The target was the mono-oxygenase ydhR from Aquimarina.

Target sequence: MQGERTIVHLKFQSTLTELELKKIVENRKEKVREIKGLFSFYCHYNDETKTLGATYIFENIDLARAYIGNFMINGLGPKYGIIPMTLKIDMAQIKKEFQF

Starting binder sequence: QLSKKKRRELFFVLAFFALKNARNSGGDPEYIKKKLKKKFPDVEDADDMLDDIEEAVDKYDDEEELEEAKEKIMKKYAN

Computed backbone of the complex, before any changes:
Amino acid sequence: MQGERTIVHLKFQSTLTELELKKIVENRKEKVREIKGLFSFYCHYNDETKTLGATYIFENIDLARAYIGNFMINGLGPKYGIIPMTLKIDMAQIKKEFQF
Amino acid sequence: QLSKKKRRELFFVLAFFALKNARNSGGDPEYIKKKLKKKFPDVEDADDMLDDIEEAVDKYDDEEELEEAKEKIMKKYAN
């Protein structure tokens, strides 16, 4: 790729509490550190909708796709309390950046 | 309590996103199907579901059409 950084948004509703989800995410800290090509990771939670989400900034789309494929097979599972039909994944390349 | 319906739905969504991602990246759909079937041995109609998912992913490039196909397949296997 032409060096365009790639944003990945992944989210789902969960039956777990925010505290339980925070523990699961914290336990992944070293695994997140090892994700190839990851510049930034933002874990977020919407208490109104009980939605856990993650936003990743990857070096390029190929590395983002490699991570997502592996996460579907090996990472995401029942331990997150996921309500399956709520899973959403969006991926987009960064085309413009404004600084303020 | 474990819900068989919820495990089937999880299998479906993981398979859909993994196979769609593989189409876009040149990944190996047979490896994906093998791994997911091993993780979800309780999904008895997995092969039929995976065939429908692959057909949809191969047929539609447009995200709106894919989402419509995903919903139709989910409804077909909702029981």

Every structure and binding outcome here is a prediction from a modeled interface, not a measurement.

## Trial 1: L10E, N21T, K35Y

L10E, N21T and K35Y vs. the running best, at this point the starting design: much weaker predicted binding. On the binder's first helix, Leu10 had nestled against the target's Gly77, Pro78, Ile82 and Pro84, while Asn21 hydrogen-bonded to the backbone of target Arg65. Lys35, on the second helix, had touched target Ile73. The variant could not be placed reliably. Putting a charge on Leu10's nonpolar patch may have been costly, though any of the mutations could have contributed.

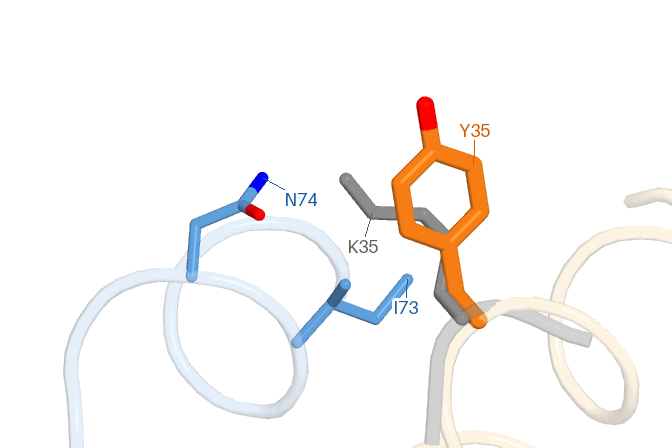
K35Y near target Ile73 and Asn74, with the variant laid onto the earlier pose, the old side chain in gray, the new one in orange and target residues in blue. Each close-up shows one of several predicted models, with close polar atoms joined by dashes; a bond that most other predictions lack is treated as absent in the text.

## Trial 2: R7Y, A18R, L36F

In this model, R7Y, A18R and L36F appeared to leave the binder far worse at binding the target. Binder Arg7 had only grazed target Pro78, and binder Leu36 had brushed target Met72 and Ile73. Ala18 had sat directly against that methionine, where a long, charged arginine might not fit. No dependable pose emerged to check that idea.

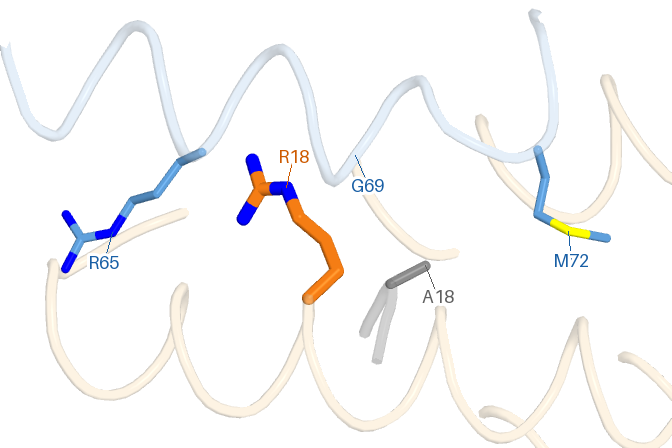
A18R with target Arg65, Gly69 and Met72.

## Trial 3: L14I, N21E, E54K

L14I, N21E and E54K were expected to weaken binding. Binder Leu14 had reached target Met72 and Leu76, but isoleucine, which branches closer to the backbone, kept only Met72. Glu21 traded asparagine's backbone hydrogen bond for a salt bridge with target Arg65. Position 54, on the third helix, made no lasting contact either way.

Elsewhere, binder Phe17 gained target Ile68 and binder Lys39 leaned on Ile73, but Val13 and Phe17 lost target Leu87, and Ala18 lost Met72. The new contacts apparently could not make up for the old ones.

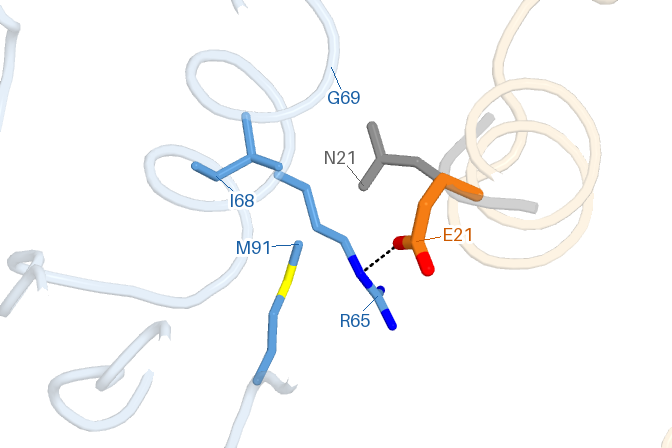
N21E with target Arg65, Ile68, Gly69 and Met91.

## Trial 4: L10W, N21S

The predicted effect of L10W and N21S on binding was strongly detrimental. Trp10 kept leucine's partners and also reached target Met72 and Leu87, while Ser21 hydrogen-bonded to target Arg65. But the binder shifted. Its Leu14 lost target Leu76, and its Phe17 exchanged Met72 and Leu87 for Ile68 and Met91, while Phe12 picked up target Met85. The bulky tryptophan may have displaced its neighbors, so that a broader contact at one position disturbed the overall fit.

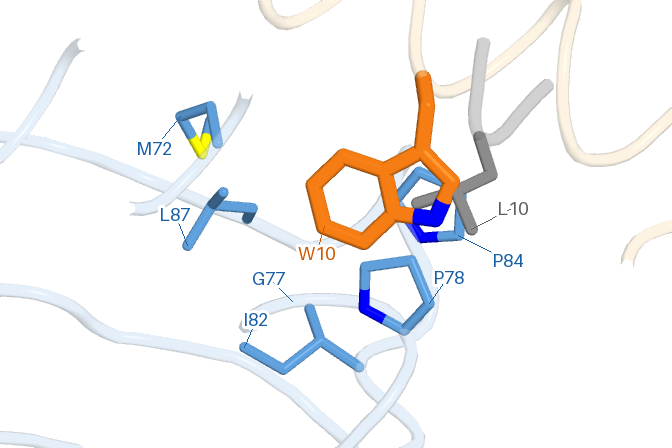
L10W with target Met72, Gly77, Pro78, Ile82, Pro84 and Leu87.

## Trial 5: L10Q, F12Y

L10Q and F12Y vs. the running best: far weaker in the prediction. No convincing complex formed. Binder Phe12 had no steady partner on the target, making position 10 the likelier cause. Glutamine is uncharged, but its polar amide would still be a poor match for the proline and isoleucine surface that leucine had covered.

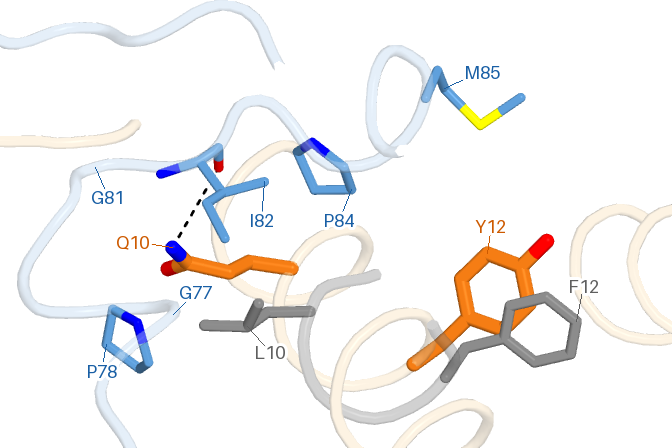
L10Q and F12Y with target Gly77, Pro78, Gly81, Ile82, Pro84 and Met85.

## Trial 6: L14F, K39W

In this model, L14F and K39W appeared to make binding much worse. Binder Leu14 had fitted against target Met72 and Leu76, and Lys39, on the second helix, had hydrogen-bonded to the backbone of target Ile73. The variant's placement was uncertain. Both replacements were large aromatics, so crowding or the loss of lysine's amino group could have been responsible.

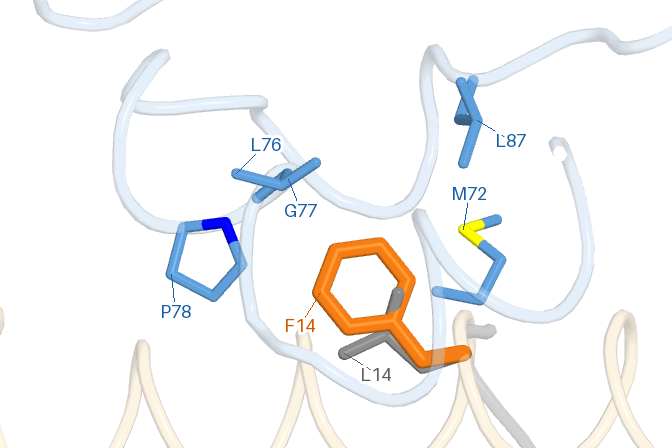
L14F with target Met72, Leu76, Gly77, Pro78 and Leu87.

## Trial 7: L14D, M74L

L14D and M74L were expected to weaken binding sharply, and left no trustworthy pose. Binder Met74, on the fourth helix, had rested on target Met85, and leucine was a fairly mild substitute. Aspartate at 14 was more drastic, bringing a short, charged group to the greasy target pair Met72 and Leu76. Taken with the isoleucine and phenylalanine variants, this suggested that both leucine's shape and its hydrophobicity mattered.

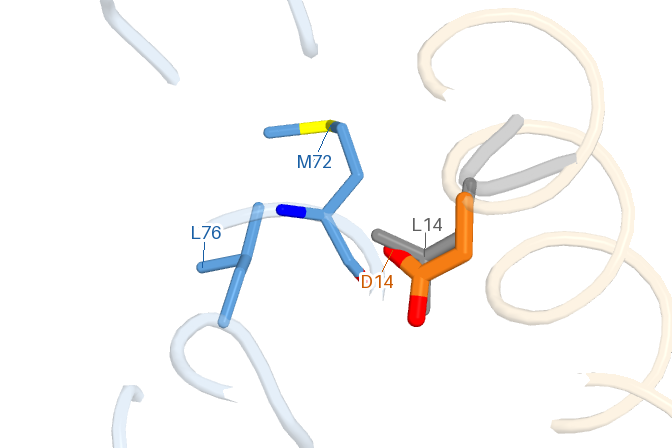
L14D near target Met72 and Leu76, with the variant laid onto the earlier pose.

## Trial 8: V13A, K35M

The modeled effect of V13A and K35M on binding was heavily unfavorable. Binder Val13 had filled the space beside target Pro84, Met85 and Leu87, and alanine would probably leave a gap there. Methionine at 35 could in principle have kept lysine's contact with target Ile73, but without a reliable pose the two effects could not be separated.

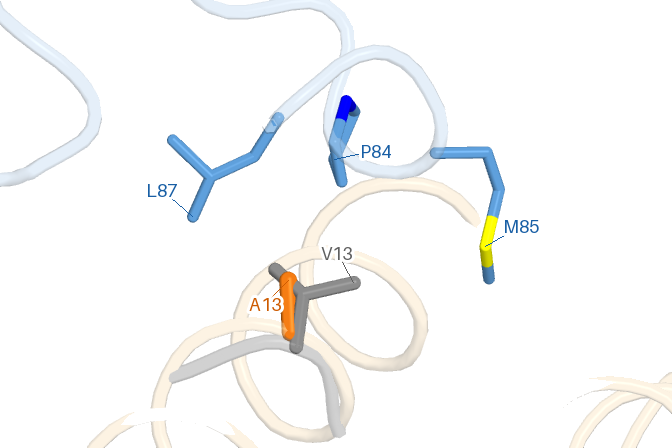
V13A near target Pro84, Met85 and Leu87, with the variant laid onto the earlier pose.

## Trial 9: A18Y, N21F

A18Y and N21F vs. the running best: much weaker computed binding. These binder positions, about a helical turn apart, had faced target Met72 and Arg65. Two aromatic rings probably needed more room than that target helix offered, and phenylalanine could not reproduce Asn21's hydrogen bond. The model found no clear way to dock the variant.

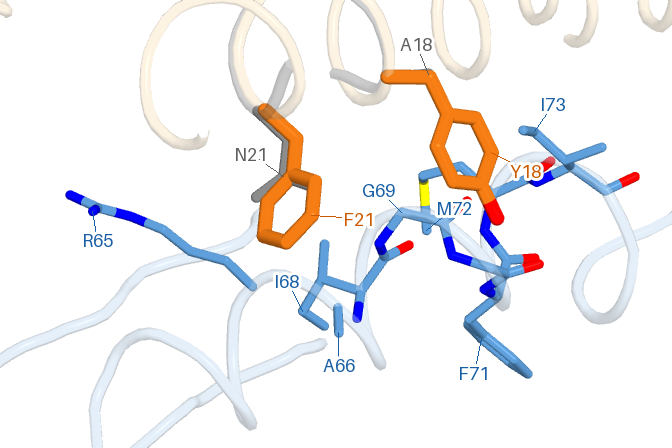
N21F and A18Y near target Arg65, Gly69, Met72 and Ile73, with the variant laid onto the earlier pose.

## Trial 10: L2M, K6Q

In this model, L2M and K6Q appeared to leave the binder better at binding the target. Leu2, in the binder's opening loop, had made no lasting contact, whereas Met2 reached target Pro78, Ile82 and Pro84. Position 6 only skimmed Pro84 as either lysine or glutamine. Methionine's flexible chain plausibly extended the nonpolar contact around Leu10, though it was not tested alone. Both mutations were carried forward as the new running best.

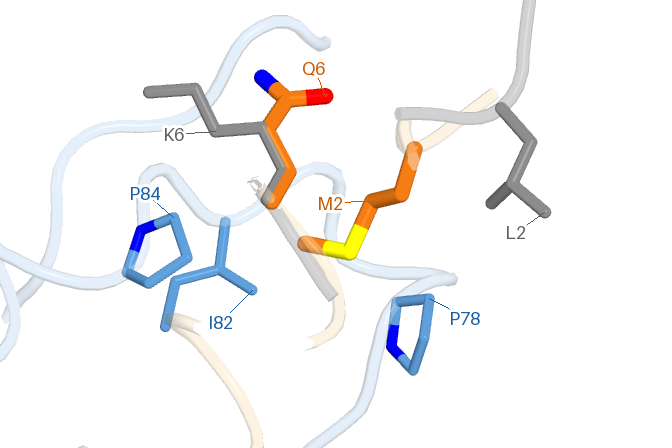
L2M and K6Q with target Pro78, Ile82 and Pro84.

## Trial 11: L10V, S25D

L10V and S25D were expected to weaken binding greatly. Binder Ser25 had touched target Arg65, so aspartate might have offered a charge pair, but no credible pose resulted. Valine kept position 10 hydrophobic while shortening its reach toward target Gly77, Pro78, Ile82 and Pro84. Charged, polar, larger and smaller replacements had now all fared badly there, always alongside other mutations, hinting at a close fit for leucine.

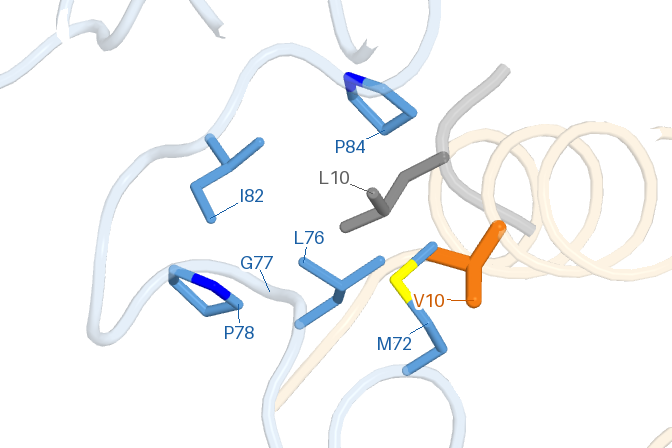
L10V with target Met72, Leu76, Gly77, Pro78, Ile82 and Pro84.

## Trial 12: M2W, K39I

The predicted effect of M2W and K39I on binding was severely detrimental. Trp2 kept target Pro78 and Pro84 but swapped Ile82 for Gly77. Ile39 touched target Ile73, giving up lysine's hydrogen bonds to the backbone of Ile73 and Leu76.

The pose moved, and binder Leu10 lost target Gly77, Pro78 and Ile82, suggesting that tryptophan competed for its patch. Gains between binder Phe12 and target Met85, and a salt bridge from binder Glu67 to target Lys88, did not rescue the design.

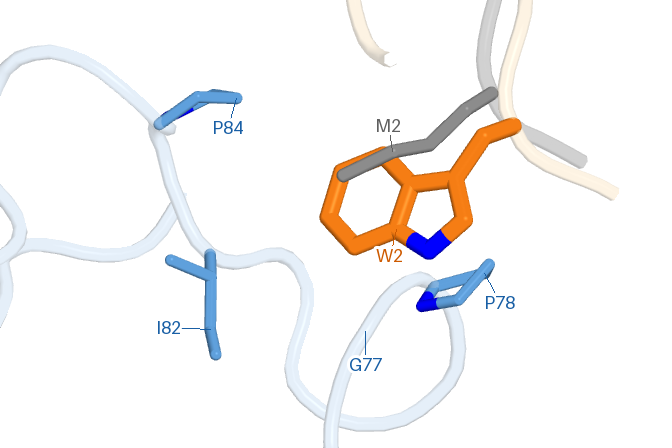
M2W with target Gly77, Pro78, Ile82 and Pro84, with the old binder laid onto the new pose.

## Trial 13: E9D, V13A, A18G

E9D, V13A and A18G vs. the running best: far weaker, as modeled. All three trimmed side chains on the binder's first helix. Glu9 had touched target Pro84, Val13 had met Pro84 and Met85, and Ala18 had met Met72. The variant had no well-defined placement. Lost nonpolar contact was a plausible cause, as in the earlier V13A trial, and glycine may also have loosened the helix.

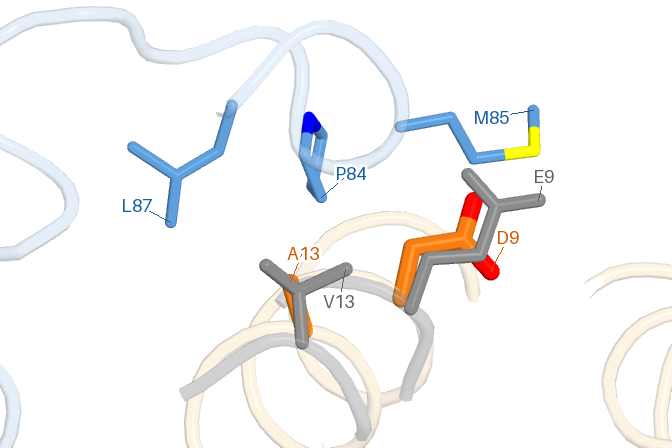
V13A and E9D with target Pro84, Met85 and Leu87.

## Trial 14: F17H, K39A

In this model, F17H and K39A appeared to leave the binder much poorer at binding, with no reliable pose. Binder Phe17 had lain across target Met72, Leu87 and Ile89, a hydrophobic surface that the smaller, more polar histidine ring would probably cover less well. Alanine at 39 also removed the side chain that had hydrogen-bonded to the target backbone. Either loss could have mattered.

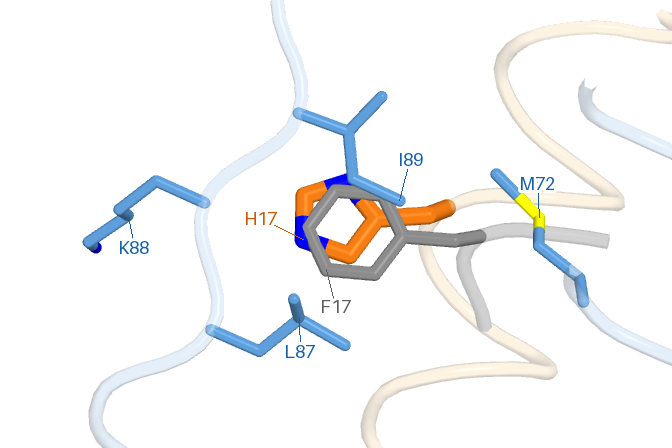
F17H with target Met72, Leu87, Lys88 and Ile89.

## Trial 15: N24K, E68K

N24K and E68K were expected to improve binding. Binder Asn24, on the first helix, had touched target Arg65 and hydrogen-bonded to it through its own backbone. Lys24 kept the contact without that bond. Position 68, on the binder's fourth helix, had no steady target partner before or after. The contacts did not explain the gain, but both mutations joined the running best.

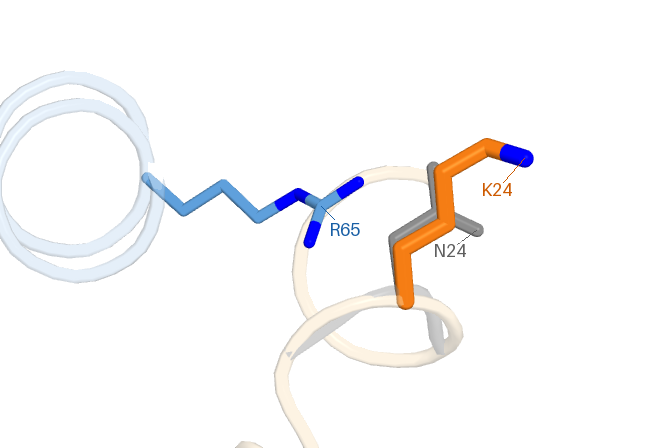
N24K with target Arg65.

## Trial 16: I32L, K35Y

The computed effect of I32L and K35Y on binding was strongly unfavorable. On the binder's second helix, Tyr35 stayed against target Ile73 and added a hydrogen bond to target Asn74, but Leu32 lost isoleucine's contact with Ile73. The first helix changed too. Although Glu9 gained target Met85, Leu10 lost Gly77, Val13 lost Pro84 and Phe17 lost Leu87. A new hydrogen bond at the edge seemed poor compensation for looser central packing.

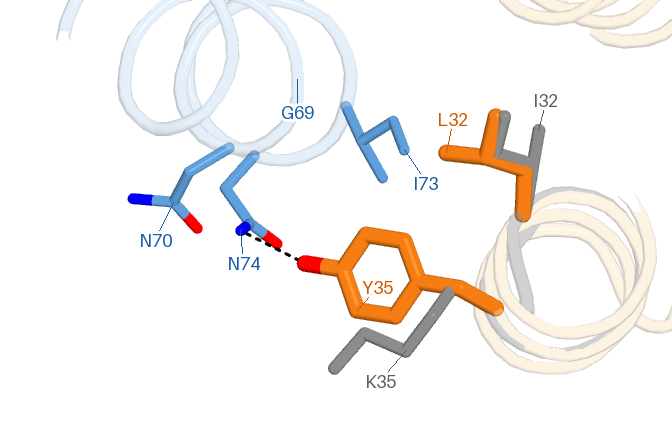
K35Y and I32L with target Gly69, Asn70, Ile73 and Asn74, with the old binder laid onto the new pose.

## Trial 17: E9D, F17Y, M74H

E9D, F17Y and M74H vs. the running best: stronger predicted binding. Binder Tyr17 preserved phenylalanine's contacts with target Met72, Leu87 and Ile89, reached Lys88, and hydrogen-bonded to the backbone of Leu87. Asp9 still touched target Pro84, and His74 still touched target Met85. Binder Phe12 also gained Met85, and binder Glu67 formed a salt bridge with Lys88.

Unlike histidine at 17, tyrosine kept the six-membered ring while adding a polar tip. That was an appealing explanation, although no variant isolated it. All three mutations were carried forward.

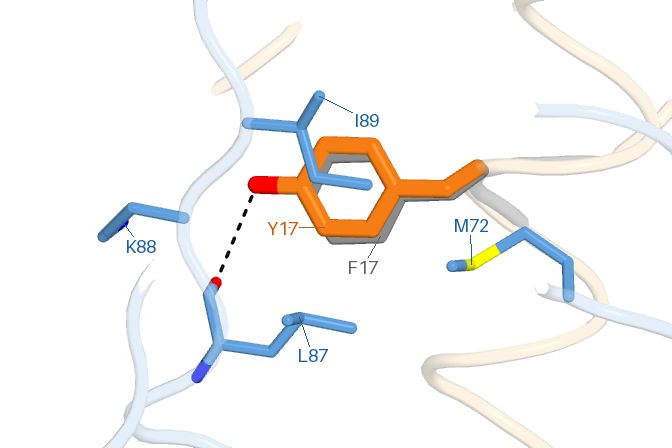
F17Y with target Met72, Leu87, Lys88 and Ile89.

## Trial 18: D9Y, A18S, K39E

In this model, D9Y, A18S and K39E appeared to make binding far worse. Tyrosine added bulk where binder Asp9 had touched target Pro84, and serine added a hydroxyl where Ala18 had met target Met72. Glutamate at 39 could not donate lysine's hydrogen bond to the backbone of target Ile73. With no dependable pose, the cause remained open.

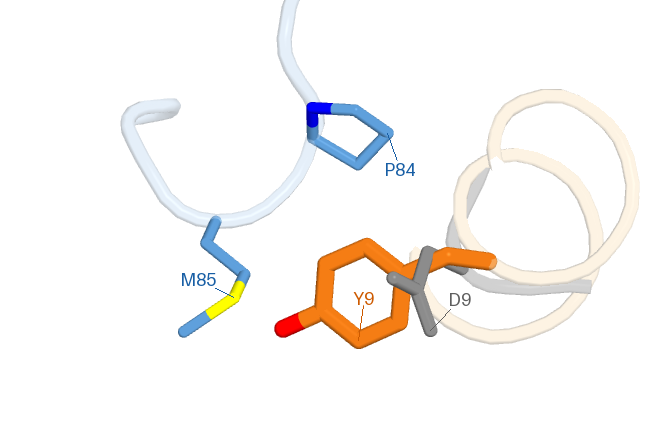
D9Y with target Pro84 and Met85.

## What the predictions favor

The best design came from trial 17 and carried L2M, K6Q, E9D, F17Y, N24K, E68K and M74H. Its interface was modeled with confidence, and its predicted binding was far better than that of the starting design.

Final binder sequence: QMSKKQRRDLFFVLAFYALKNARKSGGDPEYIKKKLKKKFPDVEDADDMLDDIEEAVDKYDDEEELEKAKEKIHKKYAN

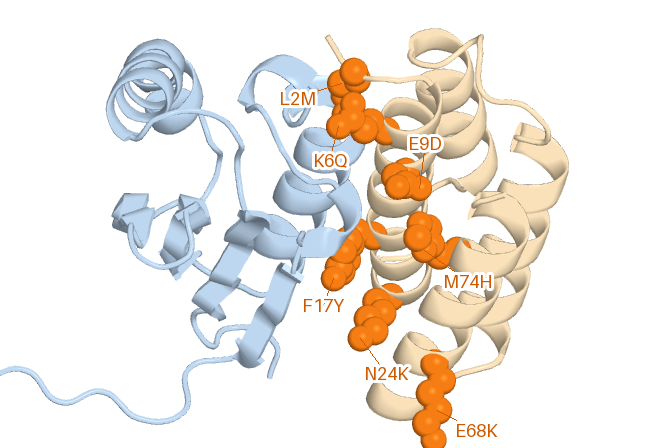
The whole final complex, with the target in pale blue, the binder in pale orange and side chains that differ from the start as orange spheres.

Because mutations always came in groups, preferences at single positions are inferences. The predictions favor a closely fitted hydrophobic face on the binder's first helix: Leu10 against target Pro78, Ile82 and Pro84, Val13 against Pro84 and Leu87, Leu14 against Met72 and Leu76, and a small Ala18 against Met72. At 17 they favor tyrosine, which covers target Met72, Leu87 and Ile89 while hydrogen-bonding to the backbone.

Around that core, they favor a flexible Met2 near the target's prolines, Ile32 against target Ile73, and Asn21 and Lys39 as hydrogen-bond partners for the backbone of target Arg65 and Ile73. They disfavor extra bulk at binder positions 2, 10, 14 and 18, charge on the hydrophobic face, smaller side chains at 10 and 13, and new contacts that come at the expense of the central packing.